The target is a DUF3828 domain-containing protein from Acidobacteriota.

Target sequence: MIKALMIGCSIFAATTAFGADQATVRVEPPNLQSPRPIEKQTEAAVIRDYLQAWQSFGTAFEQNQIDLLDRDFVGSAKDKLASTIQEQAKLGIHTRYQDRAHDLQIVFYSPEGLSIQLIDNVEYDVQVLDHDQVKTTQTVKTRYLAVLTPSEVRWRVRIFQSTPE

Starting minibinder sequence: SKEEEFKMITSEMGKKLLGLALMLIVKLGLSPDDGKKLFKEAKKIALELYKEYGKKYDSLSDEEKEKINKEFMKKLKKSDMYKKLVKRRDQ

Predicted structure:
């Protein structure tokens, strides 16, 4: 229990337990709605980059820094998140996001190789902070459709849309 | 008024409630424009609750504060604006 030390220390454990844990990740076999097959290496890279996008998203919201979205987000996904970070900053609050579980399935790979869609059944915790004091905490379970597009070295999240479960 | 809204927004109560609204906007994945519409509705509801509870908020128990959080989210999710935006998203 690597996090037990951090959890057992009052102030330190609360901070570390929330922000340091790795999410449980399950990857379902692809269920492609398209003729283009996906190589295992491509699937692995998209999954890795999508999960990294959750870390960048969390850091951007915790620090109220929109430019921290730039590596992993583009398009409407970036615009939506940036707009919310701007409102947080105006309020003088921060939010901390910690993904706890992802159940991921790739469902589309475009013929030209420029678009991959996945479904993410995610569980995450989120806290509202005011001057580093936790004001409220919620656990969220939801389903996202994410559309990723490649760049030179990674896949970036272009669409990030909640769907009914 | 603008003065009342500013007092609410800077209060501990207002920050909690509006923070919850922003968390909901992120969850729903609303566009910037739709997010702003929902946030405007959230400010209206938060101000109503602030007028009712704001002066005594700091003396309330954590349980009582959580009931206010739940009342806020319930009112927001029952609002015409929320229903419209969720329906649009689901289509």
């Amino acid at each position: 229990m690597i996090k037990a030390l951090m959890i057992g220390c009052s102030i330190f454990a609360a901070t570390t337990a929330f922000g340091a844990d790795q999410a449980t990740v399950r990857v379902e076999p692809p269920n492609l709605q398209s003729p283009r097959p996906i190589e295992k290496q491509t699937e692995a890279a998209v999954i890795r980059d999508y999960l990294q996008a959750w870390q960048s998203f969390g850091t951007a919201f915790e620090q109220n820094q929109i430019d921290l979205l730039d590596r992993d987000f583009v398009g409407s996904a970036k615009d939506k998140l940036a707009s919310t970070i701007q409102e947080q900053a105006k309020l003088g609050i921060h939010t901390r996001y910690q993904d706890r579980a992802h159940d991921l399935q790739i469902v589309f790979y475009s013929p030209e190789g420029l678009s991959i869609q996945l479904i993410d059944n995610v569980e995450y915790d989120v806290q509202v902070l005011d001057h580093d004091q936790v004001k409220t905490t919620q656990t969220v379970k939801t389903r996202y459709l994410a559309v990723l597009t490649p760049s030179e070295v990674r896949w970036r999240v272009r669409i990030f849309q909640s769907t009914p479960e | 008024s603008k003065e009342e809204e500013f007092k609410m927004i800077t209060s501990e109560m207002g920050k909690k409630l509006l923070g919850l609204a922003l968390m909901l906007i992120v969850k729903l994945g609303l566009s910037p424009d739709d997010g702003k519409k929902l946030f405007k509705e959230a400010k209206k509801i938060a101000l109503e609750l602030y007028k009712e509870y704001g002066k005594k908020y700091d003396s309330l128990s954590d349980e009582e504060k959580e009931k206010i959080n739940k009342e806020f989210m319930k009112k927001l999710k029952k609002s015409d604006m929320y229903k419209k935006l969720v329906k649009r998203r689901d289509q």

Every structure and binding outcome described here is predicted by computation, not measured.

## Variant 1: E12T

E12T, in the binder's second helix, is predicted to destabilize the complex severely. Glu12 only grazes target Lys135, yet with threonine the binder can no longer be placed reliably on the target. Losing a negative charge near that lysine may matter, as may threonine's weaker preference for helices. The starting design remains the parent sequence.

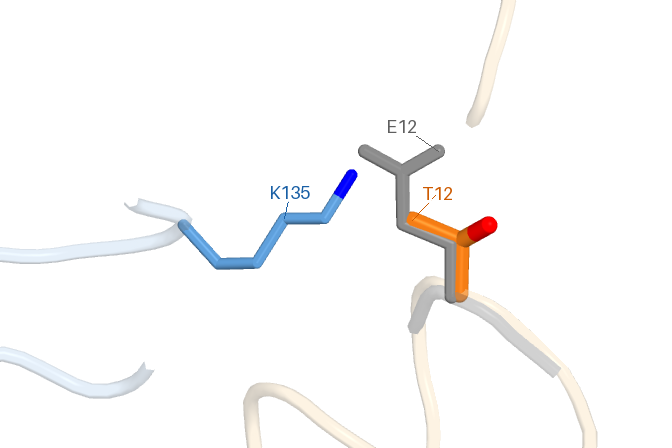
E12T laid onto the parent's pose, with the old side chain in gray, the new one in orange and target Lys135 in blue. Only one of the repeated predictions is pictured each time, with dashes for its possible hydrogen bonds; the text counts only contacts that most of the models share.

## Variant 2: N69T

With N69T, in binder helix 4, the modelled interaction gets much weaker. Asn69 makes only marginal contact with target Thr136, and the variant has no dependable binding position. So slight a contact does not explain so large a loss. Asn69 stays.

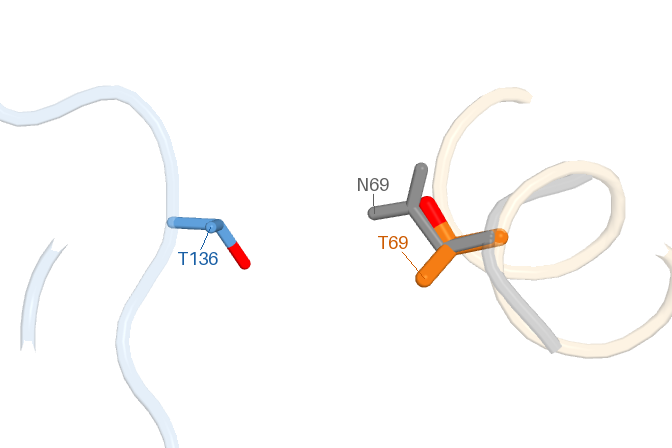
N69T superimposed on the parent's pose, beside target Thr136.

## Variant 3: L30E

L30E, in the loop after binder helix 2, is predicted to be strongly deleterious. Leu30 lies just within reach of target Lys80. A glutamate could in principle pair with that lysine, but the variant's placement is too uncertain to show such a pair or reveal the cause of the loss. The replacement is dropped.

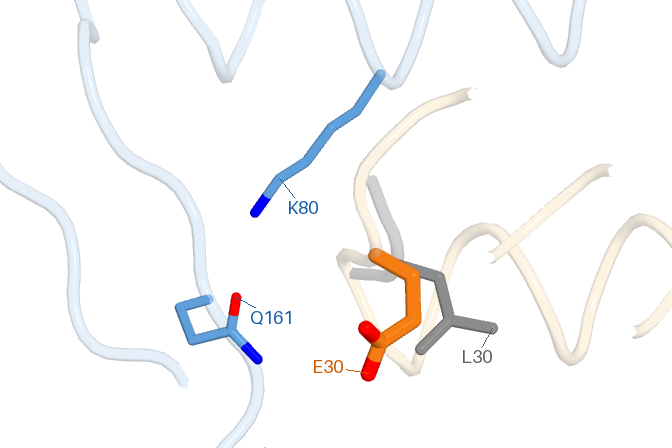
L30E laid onto the parent's pose, with target Lys80 and Gln161.

## Variant 4: M23I

M23I, in binder helix 2, is predicted to stabilize the complex. Met23 lies against Val126, Val128 and Gln138 on the target's strands. Ile23 keeps only the contact with Val126, while binder Arg89 gains packing against target Ser162. Isoleucine is hydrophobic like methionine but shorter and less flexible, so it may settle on this largely nonpolar patch with less loss of freedom. M23I joins the parent sequence.

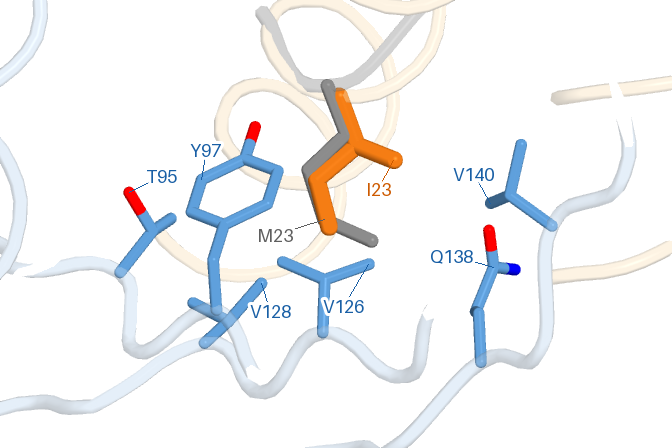
M23I among target Thr95, Tyr97, Val126, Val128, Gln138 and Val140.

## Variant 5: E12Y

The modelled interface deteriorates sharply with E12Y. In the current parent sequence, Glu12 rests against target Lys135 and forms a salt bridge with it. Tyr12 makes no consistent target contact, and the binder sits differently. Both threonine and tyrosine remove the charge and fare poorly, which suggests that the acidic group matters here. Glu12 is retained.

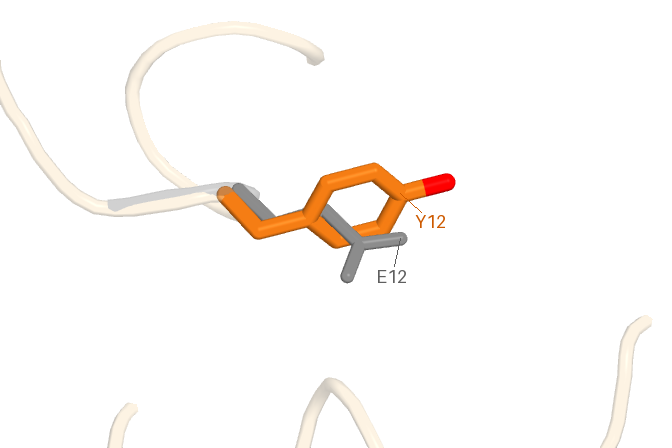
E12Y with the parent binder laid onto the new pose, where no target residue is near enough to be drawn.

## Variant 6: G19V

G19V, in binder helix 2, is predicted to diminish binding greatly. Gly19 lightly brushes target Leu91, Ile93 and Val128. The variant adopts another pose, in which Val19 only skims Ile93. Although these neighbours are hydrophobic, there may be no room for a branched side chain where glycine lets the helix approach closely. The parent sequence keeps Gly19.

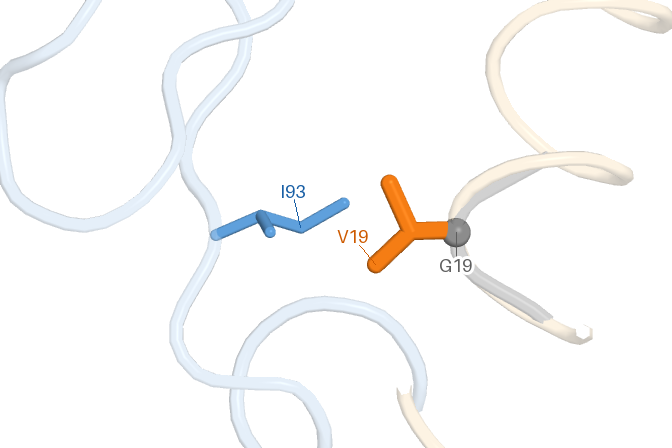
G19V near target Ile93, with the parent binder laid onto the new pose.

## Variant 7: K15A

The modelled interaction becomes far weaker with K15A, also in helix 2. Lys15 leans on target Ile93 and Asp130 and forms a salt bridge with the aspartate. With alanine, no reliable binding arrangement emerges. Lysine offers both a hydrocarbon stem and a charged tip, and this replacement cannot tell their contributions apart. Lys15 stays.

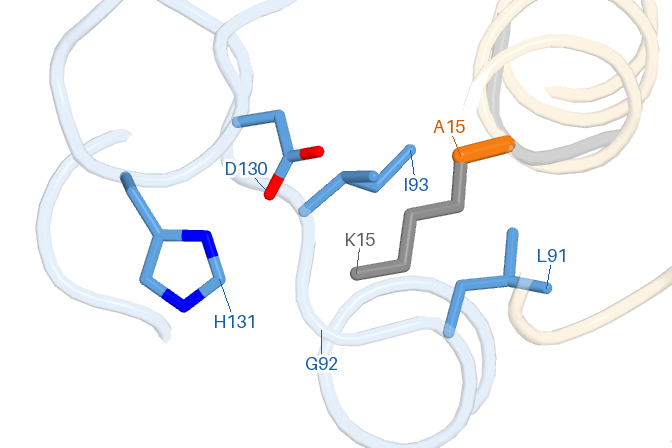
K15A laid onto the parent's pose, with target Leu91, Gly92, Ile93, Asp130 and His131.

## Variant 8: K16V

K16V, at the next position along the helix, is predicted to boost binding. Lys16 lies against target Lys135, whereas Val16 contacts both Lys135 and Thr136. Valine plausibly helps by removing a positive charge beside another while supplying a compact packing surface.

Elsewhere, binder Ile23 now reaches target Thr95, and binder Glu66 forms a hydrogen bond with target Thr136. The backbone hydrogen bond from binder Val26 to target Tyr144 disappears, as does the packing of binder Arg89 against target Ser162. The parent sequence now carries M23I+K16V.

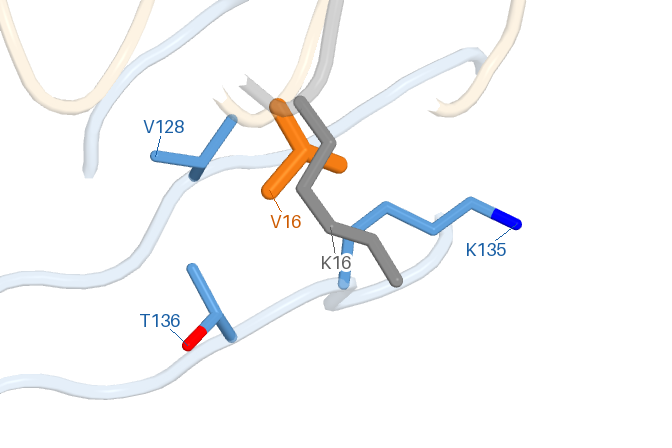
K16V alongside target Val128, Lys135 and Thr136.

## Variant 9: K27Y

K27Y, near the end of binder helix 2, is predicted to be neutral. Lys27 stretches across target Val140, Thr142 and Ser162, and its backbone is hydrogen-bonded to Ser162. Tyr27 preserves all of this and adds a hydrogen bond to Thr142. The added bond brings no evident advantage, perhaps because it only takes the place of bonds to water. Lys27 is kept.

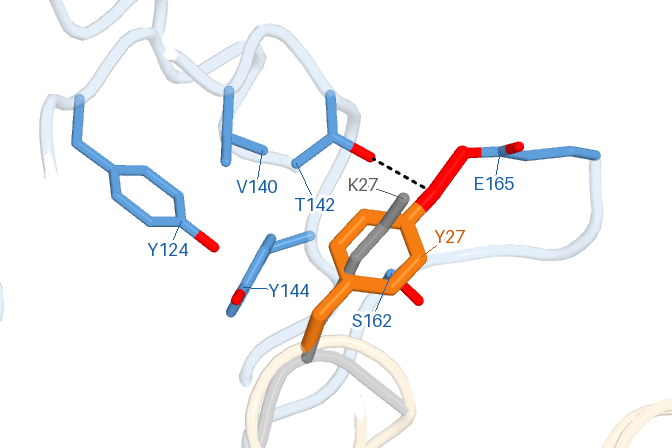
K27Y with nearby target residues including Val140, Thr142 and Ser162.

## Variant 10: L30E

Made this time in the M23I+K16V parent sequence, L30E leaves the modelled interaction about as strong as before. Like leucine, Glu30 only grazes target Lys80, and it also skirts Ser76 and Gln161. Binder Val26 gains a backbone hydrogen bond to target Lys80, and binder Arg89 trades a hydrogen bond to target Ser162 for packing against Gln161. Binder Ile23 and Lys27 lose their contacts with target Thr95 and Val140, respectively.

The same replacement is predicted to be strongly deleterious in the starting design, so its effect depends on the surrounding sequence. It is not carried forward.

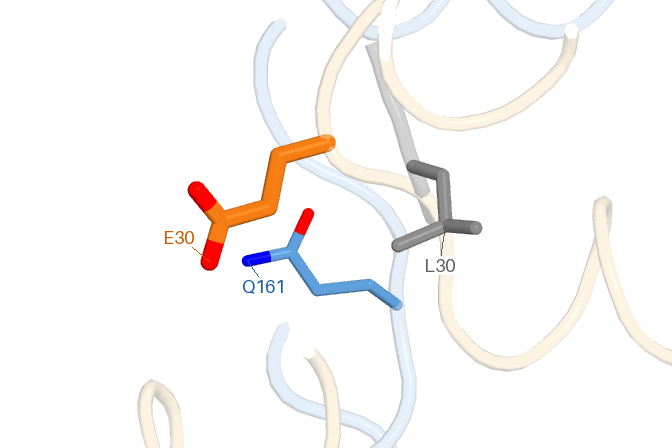
L30E next to target Gln161.

## Variant 11: L20N

Predicted binding hardly changes with L20N, in binder helix 2. Leu20 sits against target Thr136 and Gln138, while Asn20 instead forms a hydrogen bond with Gln138. Binder Lys15 gains packing against target Asp130, and binder Glu66 loses its hydrogen bond to Thr136. This polar stretch of the target appears to accept either packing or hydrogen bonding. Leu20 remains.

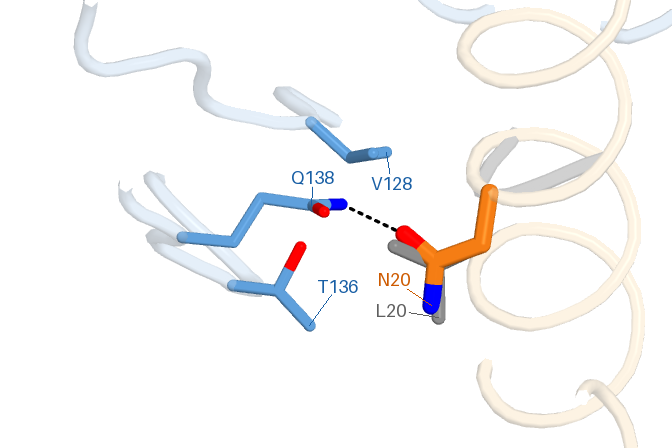
L20N with target Val128, Thr136 and Gln138.

## Variant 12: L28V

L28V, at the end of binder helix 2, is predicted neither to stabilize nor to destabilize the complex. Leucine and valine both make only glancing contact with target Gln161 and Ser162, so shortening the side chain probably costs little. Binder Arg89 again exchanges a hydrogen bond to Ser162 for packing against Gln161. The parent sequence is unchanged.

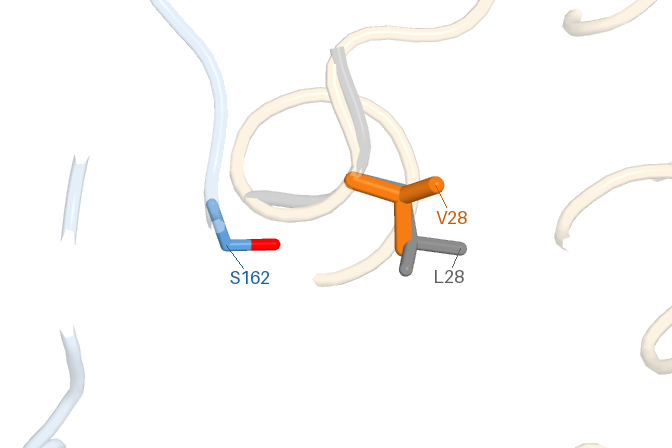
L28V beside target Ser162.

## Variant 13: L30Q

The modelled interface holds roughly steady with L30Q. Where Leu30 brushes target Lys80, Gln30 settles against target Gln161. Binder Val26 gains a backbone hydrogen bond to Lys80, and binder Arg89 gains packing against target Ser162 and Thr163. As in variant 10, binder Ile23 and Lys27 lose contact with target Thr95 and Val140, so gains and losses may cancel. Leu30 stays.

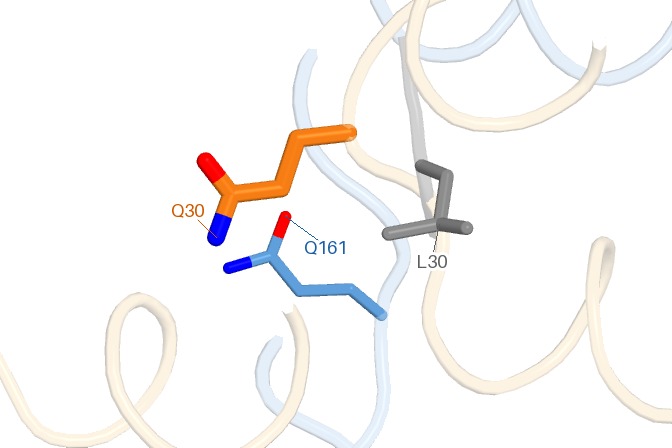
L30Q next to target Gln161.

## Variant 14: K27E

K27E reverses a charge and is predicted to be neutral. Glu27 gives up the lysine's packing against target Val140, Thr142 and Ser162 but keeps the backbone hydrogen bonds to Ser162. This suggests that the main chain matters more here than the side chain's charge or packing. The replacement is not adopted.

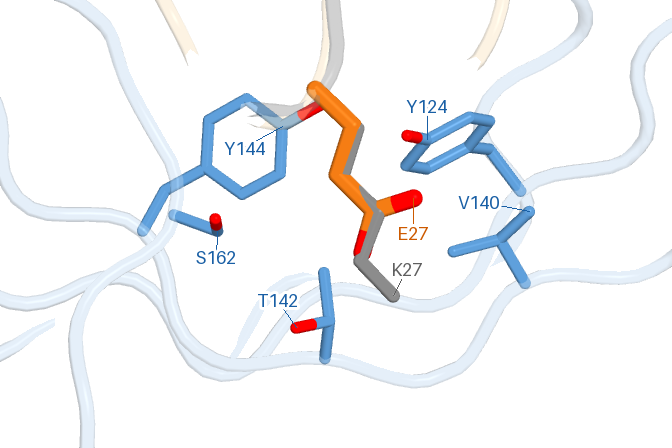
K27E among target Tyr124, Val140, Thr142, Tyr144 and Ser162.

## Variant 15: K27R

With K27R, the modelled interaction is essentially unchanged. Arg27 still lies against target Val140, but packs against Tyr144 in place of Thr142 and Ser162. The backbone hydrogen bonds to Ser162 persist, as they do with tyrosine and glutamate, which may explain why such different residues perform alike. Lys27 is retained.

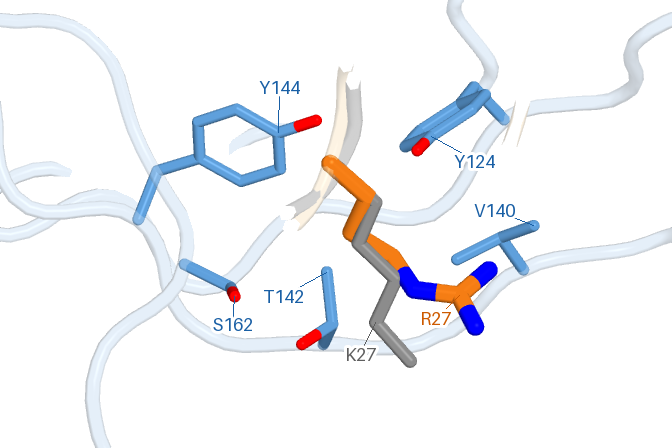
K27R among target Tyr124, Val140, Thr142, Tyr144 and Ser162.

## The final design and the target's preferences

The best design of the series is M23I+K16V. Its interface is modelled with confidence, and its predicted interaction is much stronger than that of the starting design.

Final sequence: SKEEEFKMITSEMGKVLLGLALILIVKLGLSPDDGKKLFKEAKKIALELYKEYGKKYDSLSDEEKEKINKEFMKKLKKSDMYKKLVKRRDQ

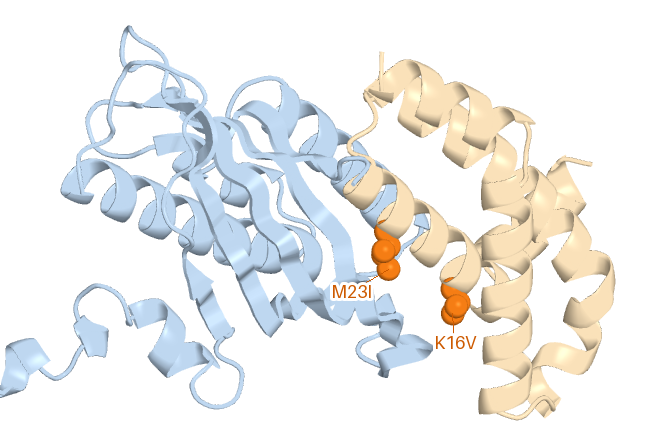
The whole final complex, with the target in pale blue, the binder in pale orange and the side chains changed by M23I+K16V as orange spheres.

The predictions favor a binder whose second helix presents a mostly hydrophobic face. Compact nonpolar side chains suit position 16, against target Lys135 and Thr136, and position 23, against target Thr95 and Val126. Binder Val26 meets target Phe57, Phe61 and Thr84, binder Leu22 meets target Thr84, Glu87 and Gln88, and binder Leu18, joined by Phe39 from helix 3, covers target Leu91, although no variant tests these residues.

Beside that face, the models prefer complementary charges: binder Glu12 for target Lys135 and binder Lys15 for target Asp130. They also favor keeping the binder's Gly19, probably for space, and Asn69, for reasons the contacts leave unclear. Position 27 appears to hold target Ser162 through its backbone and accepts varied side chains. Positions 20, 28 and 30 tolerate the replacements tried in the final design, without predicted gain. The changes to avoid, according to the predictions, are removing the charge at 12 or 15, adding bulk at 19, placing threonine at 69, and putting a lysine at 16 opposite the target's own Lys135.